# Redesigning a nanobody against an alcohol dehydrogenase-like domain

The target is an alcohol dehydrogenase-like N-terminal domain-containing protein from Pseudomonadota.

Target sequence: MELRAEIEKTGSPDVIQLKPFTLEAPGPGQVLVRHKAIGVNYTDVYYRNGTYPQASLPGKLGHEAAGVVEAIGQGVSNVKEGDRVAYVVASPGCYSTARIISADVLLKNST

Starting nanobody, numbered sequentially along its chain: QVQLVESGGGLVQPGGSLRLSCAASGSTYFLYGRGWYRQAPGKQRELVAHITSNGITDYADSVKGRFTISRDNAKNTVYLQMNSLKPEDTAVYYCNEYGFSYDSSRNVLLISDPSWGQGTQVTVSS

Predicted structure:
Amino acid sequence: MELRAEIEKTGSPDVIQLKPFTLEAPGPGQVLVRHKAIGVNYTDVYYRNGTYPQASLPGKLGHEAAGVVEAIGQGVSNVKEGDRVAYVVASPGCYSTARIISADVLLKNST
Amino acid sequence: QVQLVESGGGLVQPGGSLRLSCAASGSTYFLYGRGWYRQAPGKQRELVAHITSNGITDYADSVKGRFTISRDNAKNTVYLQMNSLKPEDTAVYYCNEYGFSYDSSRNVLLISDPSWGQGTQVTVSS
Repeated sequence: MELRAEIEKTGSPDVIQLKPFTLEAPGPGQVLVRHKAIGVNYTDVYYRNGTYPQASLPGKLGHEAAGVVEAIGQGVSNVKEGDRVAYVVASPGCYSTARIISADVLLKNST
Repeated sequence: QVQLVESGGGLVQPGGSLRLSCAASGSTYFLYGRGWYRQAPGKQRELVAHITSNGITDYADSVKGRFTISRDNAKNTVYLQMNSLKPEDTAVYYCNEYGFSYDSSRNVLLISDPSWGQGTQVTVSS
């Protein structure tokens, strides 16, 4: 079961809803990252409370995460399944159990 | 550590009803999901119903309209009301929990592997 935090409206912390979602296999140049830790930043609060506008609703939260590569798409050579990675992206959606992301944004951890 | 205990399984005739319970202890999750899964002999474990900490529910198509998932936060317990039971509902029913816990020292949300109960047998037979 994959779960993702979404908001239907901006507001207090109570607006955060954890919802099921479906991930497909990673496409060319992409990986599936199984999240272990998700960075919490000031901007996450600002997107939740409406200080920063949401691009669309329902909105997503979170811009950085660390985890393990679970699957790789065609053409990915910089990481492999089982690698520990971290990443930061501009698009929200890291408040989730897993995410499909470009292999190009990944930083490989040694431990 | 989260511990999950299922109860309420048994033998029932087709068309009958059962109510499963999943009591949790040791949970510290702020945002979490709890699900009922089932596994028939020789088959893969499949999702039956799911509920999040904020009450969002989801159901497998095969049980929609017959099963209802609910929660009692005071008892830290999730229920599965199973009505209009069919022989194909025969399986071991498992509950699970996983979610996001906040680590203030590192300012991160942590996600662990799901915790699973031991399972409770449901048998629908005439």

All structures and binding effects here are computed rather than measured, so they may be mistaken.

Mutant 1. T52W and N54W put two tryptophans into the nanobody's CDR2 loop. Both original residues hydrogen-bond to the backbone of target L18, with T52 also resting against that leucine and N54 against target Q17. The mutant is predicted to bind worse than the starting design and is dropped. It has no reliable placement on the target, perhaps because the bulky rings cannot fit where small polar groups approached the backbone.

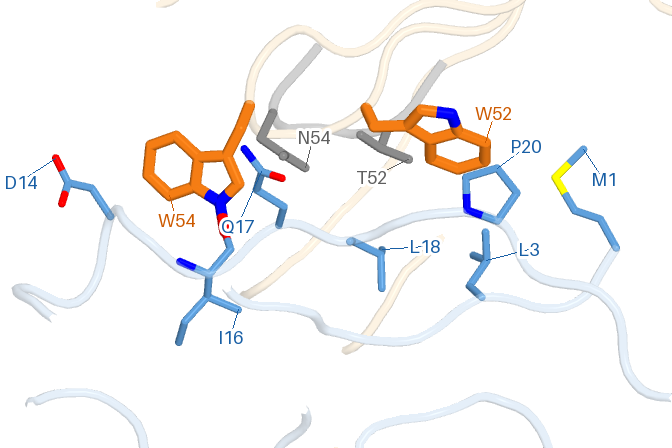
T52W and N54W near target Q17 and L18, with old side chains in gray, new ones in orange and target residues in blue. The close-ups each come from a single predicted structure, whose polar contacts are dashed; the discussion ignores those that don't recur across predictions.

Mutant 2. N54A in CDR2 is paired with L109Q in CDR3. N54 touches target Q17 and bonds to the backbone of L18, while the binder's L109 makes a backbone hydrogen bond with target I38 and nestles among I38, V40 and Y95. Together the swaps are predicted to impair binding severely. No convincing complex emerges. A polar amide probably suits the greasy surroundings of position 109 poorly, though losing the asparagine may contribute too.

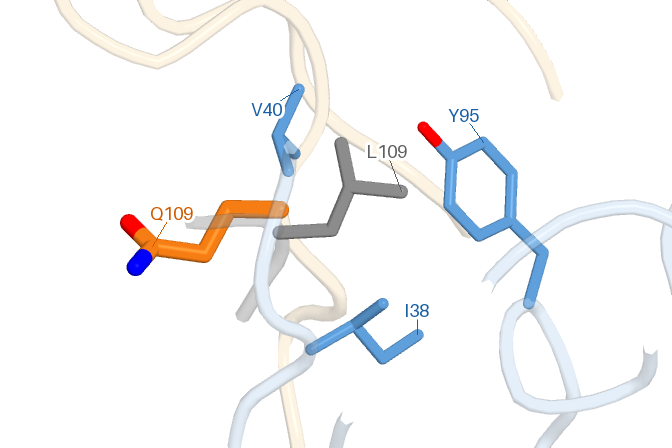
L109Q beside target I38, V40 and Y95.

Mutant 3. L109I alone replaces the leucine lying against target I38, V40 and Y95 with its isomer. This mutant is far inferior by the score, so the starting design stays. Its binding position is uncertain, leaving no contacts to explain the drop. Isoleucine is similarly hydrophobic but branches closer to the backbone, a shape difference that may matter in this particular sequence.

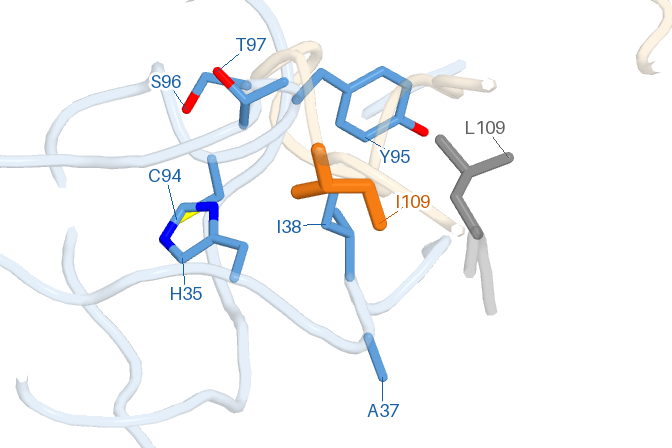
L109I laid onto the earlier design's pose, near target A37, I38 and Y95.

Mutant 4. D58Y puts an aromatic ring in place of a CDR2 aspartate that only grazes target P20. The swap is predicted to be tolerated, with no real gain, and is not kept. The tyrosine hydrogen-bonds to target K19 and lies against K19 and P20. Nearby, binder H50 gains a bond to the backbone of target L18 while binder T52 loses its own, so the gains and losses may cancel.

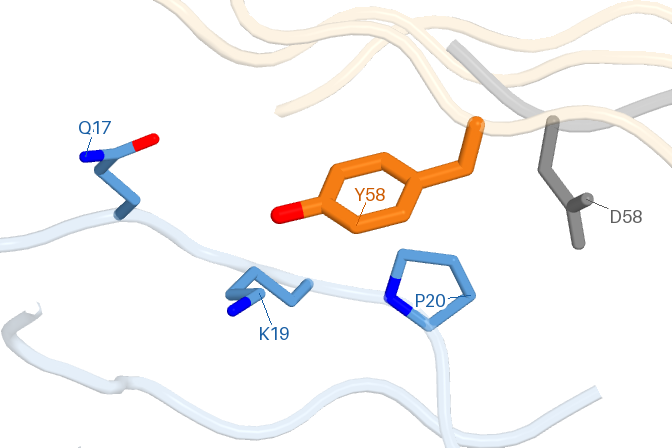
D58Y with target Q17, K19 and P20.

Mutant 5. In CDR1, L31R gives a positive charge to a position that leans on target L18. The nanobody is now predicted to bind more weakly, and the leucine stays. The new complex cannot be modelled with confidence, but a long, charged side chain is plausibly a poor partner for the target's leucine.

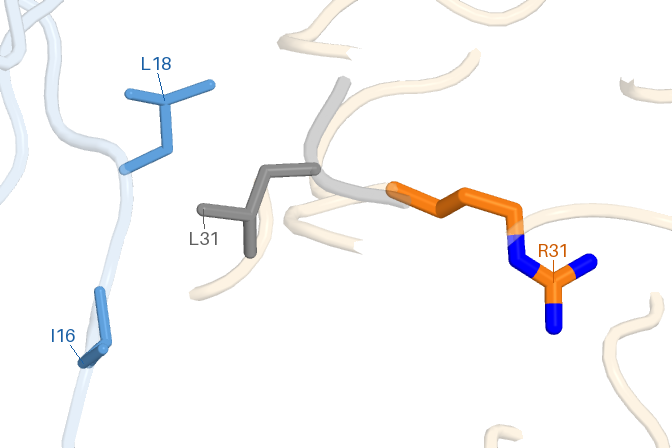
L31R next to target I16 and L18.

Mutant 6. N107R and V108G change adjacent CDR3 residues. N107 touches target V40 and hydrogen-bonds to its backbone, and V108 sits against target I38. The pair is predicted to be highly damaging and is discarded. With no dependable structure, the cause is open: glycine removes a packing side chain and may loosen the loop, while arginine may not reproduce the asparagine's bonding.

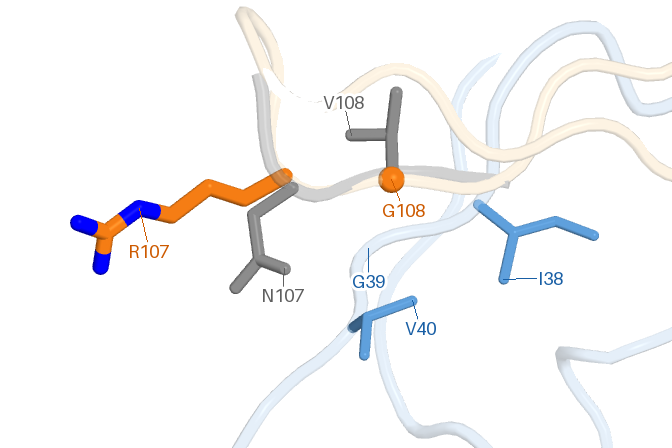
N107R and V108G alongside target I38, G39 and V40.

Mutant 7. Y98R replaces a CDR3 tyrosine that contacts target M1 and L3 and hydrogen-bonds to the M1 backbone. This swap is predicted to improve binding, and the mutant becomes the best design so far. The arginine gives up target M1, keeps L3 and reaches T97, although it also approaches the like charge of target R34. Its flexible chain may fit this spot better than a rigid ring, but the contacts do not clearly account for the gain.

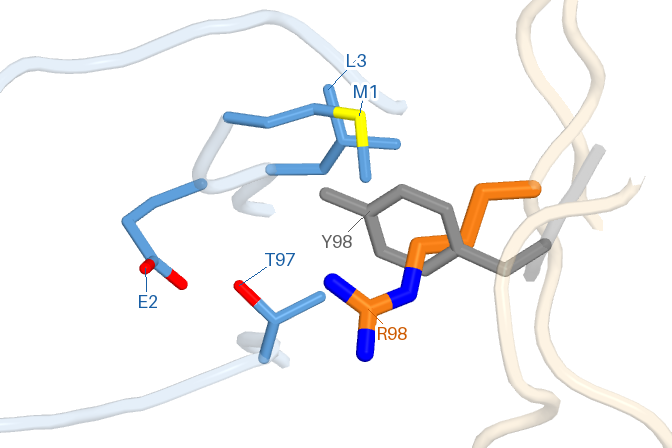
Y98R among target M1, E2, L3 and T97.

Mutant 8. N96R and L109V are added to the design carrying R98. The binder's N96 has no lasting contact with the target, whereas its L109 meets target I38, V40 and Y95. The result is predicted to bind much worse, and neither swap is retained. No trustworthy binding arrangement appears. Valine may be too short to cover the hydrophobic patch, or the new arginine may disturb the base of CDR3.

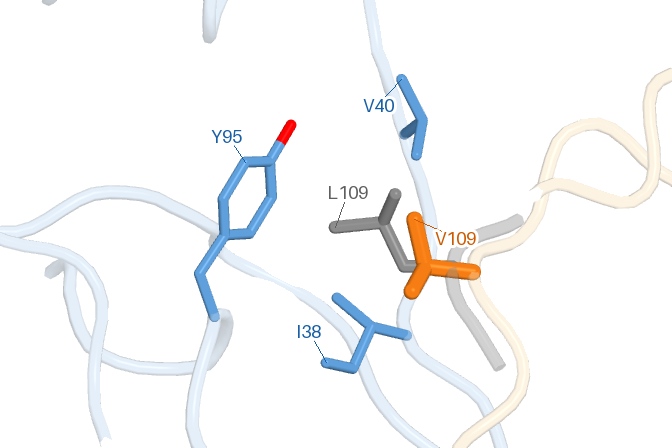
L109V facing target I38, V40 and Y95.

Mutant 9. N54Q lengthens one side chain and I111V shortens another. In the best design so far, N54 touches target Q17, while I111 in CDR3 contacts target H35, I38 and T97 and pairs with the backbone of K36. The mutant is predicted to bind more tightly, so both swaps join R98. Both positions keep their partners, and V111 also settles against target K36. Elsewhere, binder L31 picks up target L18, and binder L110 lets go of target A37. A subtly better fit seems likely, though neither swap can be credited alone.

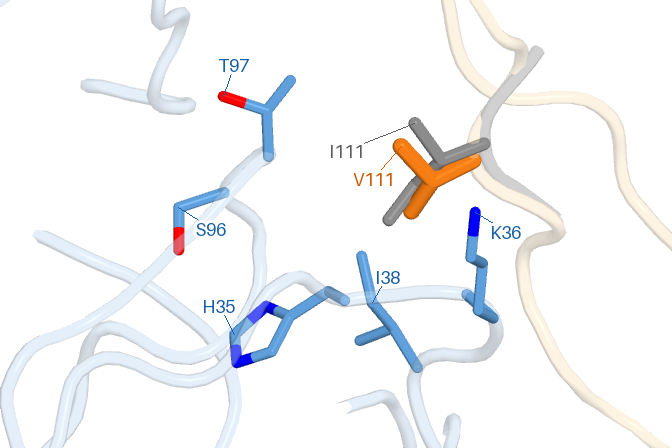
I111V surrounded by target H35, K36, I38 and T97.

Mutant 10. N107R and L109R bring two arginines into CDR3. N107 bonds to the backbone of target V40, and L109 covers target I38, V40 and Y95. By the score, this mutant is far inferior to the best design so far. It cannot be placed reliably on the target. Burying a charge against that hydrophobic surface would probably be costly, and the change at 107 may add to the problem.

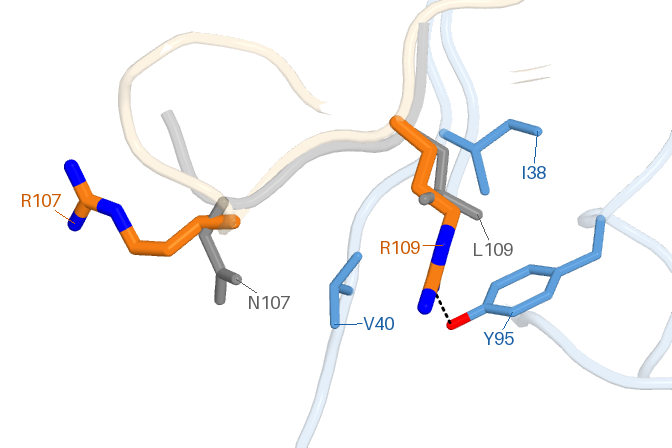
N107R and L109R near target I38, V40 and Y95.

Mutant 11. V108I adds a carbon to a CDR3 valine that now touches target A37 and I38. Predicted binding is essentially unchanged, so the valine remains. The isoleucine contacts target I38 but no longer A37, suggesting that there is room for the extra bulk but little use for it.

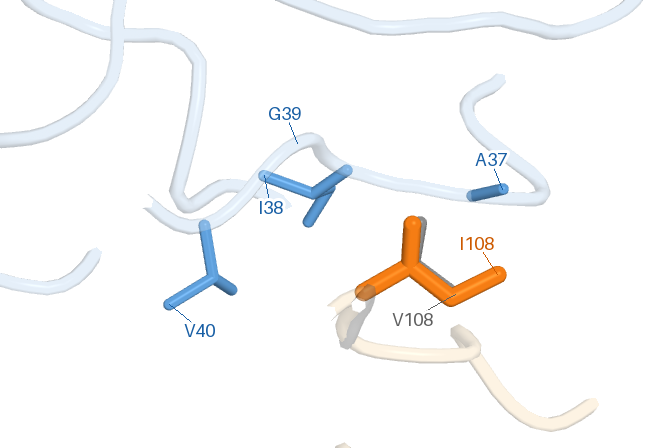
V108I along target A37, I38, G39 and V40.

Mutant 12. F100S and N107H both alter CDR3. The ring of F100 lies among target L18, I38, Y95 and S96, and N107 hydrogen-bonds to target V40. These swaps are predicted to be very damaging and are left behind. The modelled complex is too uncertain to read. Serine would probably leave a gap where the ring bridged several target segments, although the histidine could share the blame.

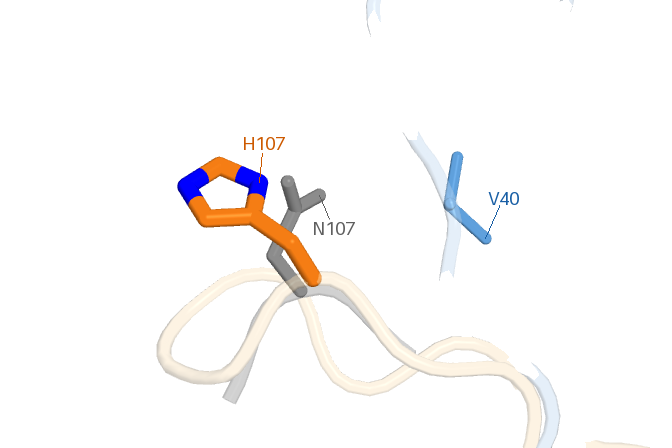
N107H beside target V40.

Mutant 13. L31V and L109I exchange two leucines for side chains that branch nearer the backbone. At this stage L31 touches target I16 and L18, and L109 still sits against target I38, V40 and Y95. The combination is predicted to be advantageous and becomes the best design so far. V31 holds on to target L18 only, while I109 keeps all of the leucine's partners and its backbone bond. The contacts do not explain why L109I works here after faring so badly in mutant 3. Its effect apparently depends on V31, on the swaps adopted in between, or on both.

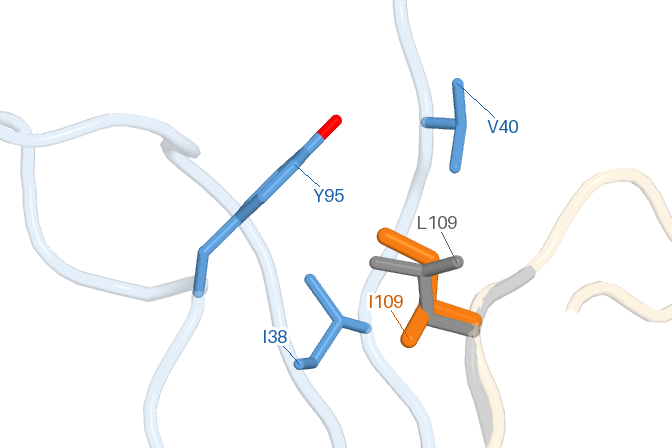
L109I against target I38, V40 and Y95.

Mutant 14. Y32H in CDR1 and L110R in CDR3 change residues at the fringe of the interface. Y32 just brushes target L18, and L110 has only glancing contact with target K36 and A37. The pair is predicted to be neutral and is not carried forward. Both new side chains remain marginal, which probably explains the lack of effect, even though binder V31 loses touch with target L18.

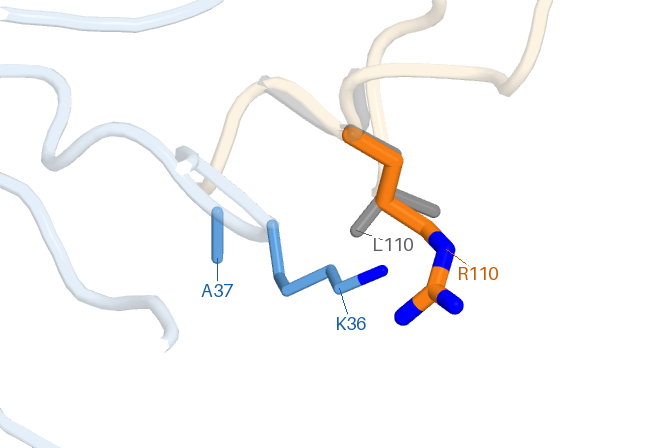
L110R near target K36 and A37.

Mutant 15. I109V and V111P alter the stretch of CDR3 that runs along a target strand. I109 pairs with the backbone of target I38 and contacts I38, V40 and Y95. Binder V111 pairs with the backbone of target K36 and contacts H35, K36, I38 and T97. The mutant is predicted to bind more weakly and is set aside. V109 keeps its backbone bond but no longer reaches target V40. P111 loses the bond to target K36, as expected for a residue with no backbone NH, and binder F100 parts from target I38. Any of these losses could contribute.

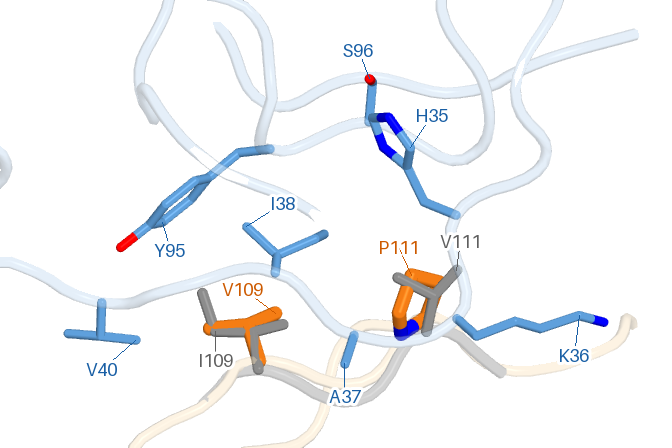
I109V and V111P with target H35, K36, I38, V40 and Y95.

Mutant 16. T52I replaces a CDR2 threonine that now touches and hydrogen-bonds to target Q17. This single swap is predicted to impair binding greatly, so the threonine stays. The isoleucine finds no stable partner and the nanobody shifts, separating binder V31, Y37 and L47 from their packing partners on the target, L18, M1 and P20 respectively. The threonine's small size and hydroxyl group probably help seat this whole side of the nanobody, which would also fit mutant 1.

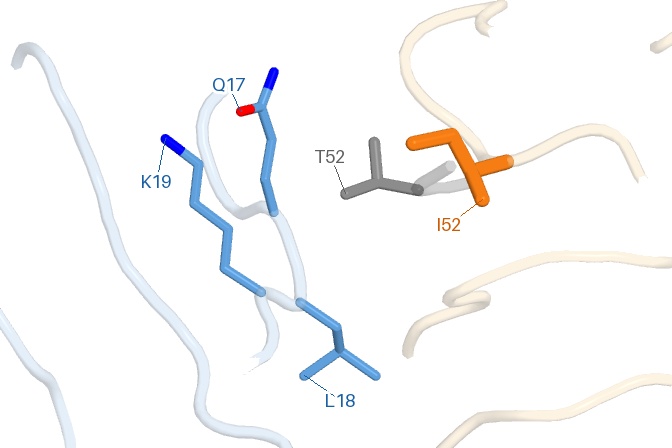
T52I near target Q17, L18 and K19.

Mutant 17. V31F is combined with R98L. V31 rests on target L18. In the best design so far, R98 contacts target L3 and T97 and remains near R34, but it also bonds to the target's M1 backbone and forms a salt bridge with E2. The mutant is predicted to bind far worse and is rejected. F31 contacts target I16 instead of L18, while L98 lies against target M1, L3 and T97 without the polar bonds. Losing those bonds is a plausible cause, though the larger ring at 31 may also fit poorly.

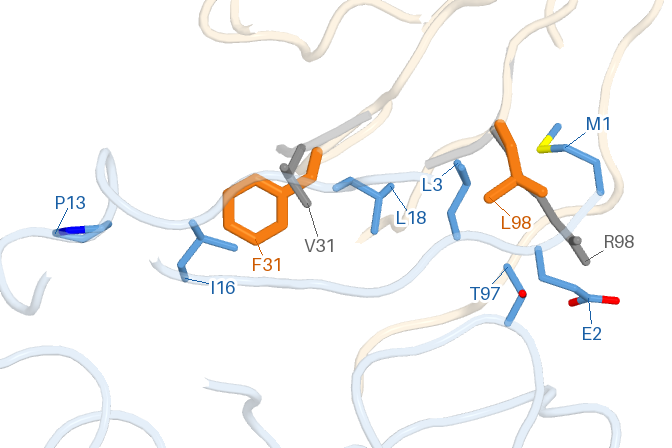
V31F and R98L with target M1, E2, L3, I16, L18 and T97.

The best design overall is mutant 13, which carries L31V, N54Q, Y98R, L109I and I111V. It is predicted to bind far better than the starting nanobody, and its interface is modelled with confidence.

Final sequence: QVQLVESGGGLVQPGGSLRLSCAASGSTYFVYGRGWYRQAPGKQRELVAHITSQGITDYADSVKGRFTISRDNAKNTVYLQMNSLKPEDTAVYYCNERGFSYDSSRNVILVSDPSWGQGTQVTVSS

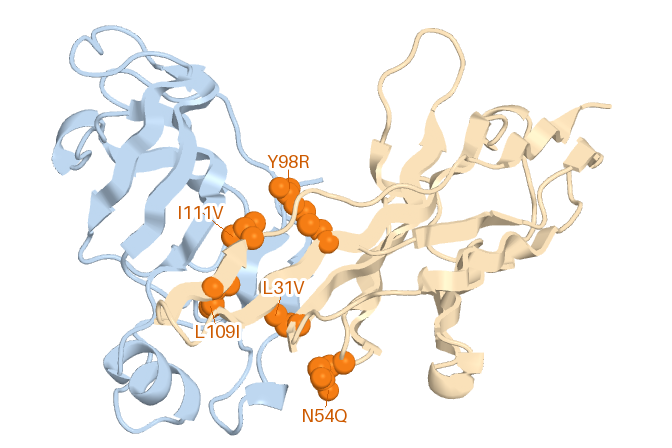
The whole final complex, with the target in pale blue, the binder in pale orange and side chains that differ from the start as orange spheres.

For this target, the predictions favor a CDR3 that runs alongside the target's K36 to V40 segment, with binder positions 107, 109 and 111 making backbone hydrogen bonds to target V40, I38 and K36 respectively. Position 109 suits a hydrophobic side chain long enough to span target I38, V40 and Y95, either leucine or isoleucine depending on the rest of the sequence. The best design also has valine at 111, an aromatic ring at 100 and asparagine at 107, though these positions were only changed in paired swaps. Position 108 accepts valine or isoleucine.

Elsewhere on the binder, the predictions favor arginine at 98, within reach of target M1 and E2, and a small, hydrogen-bonding threonine at 52. A polar amide at 54 fits beside target Q17, as does a modest aliphatic residue at 31 against target L18. Binder positions 32, 58 and 110 tolerate the swaps tried without benefit. The clearest things to avoid are arginine at 31 and a larger hydrophobic residue at 52. Paired swaps also argue against a polar, charged or shorter side chain at 109, glycine at 108, proline at 111, and giving up the binder's R98, F100 or N107.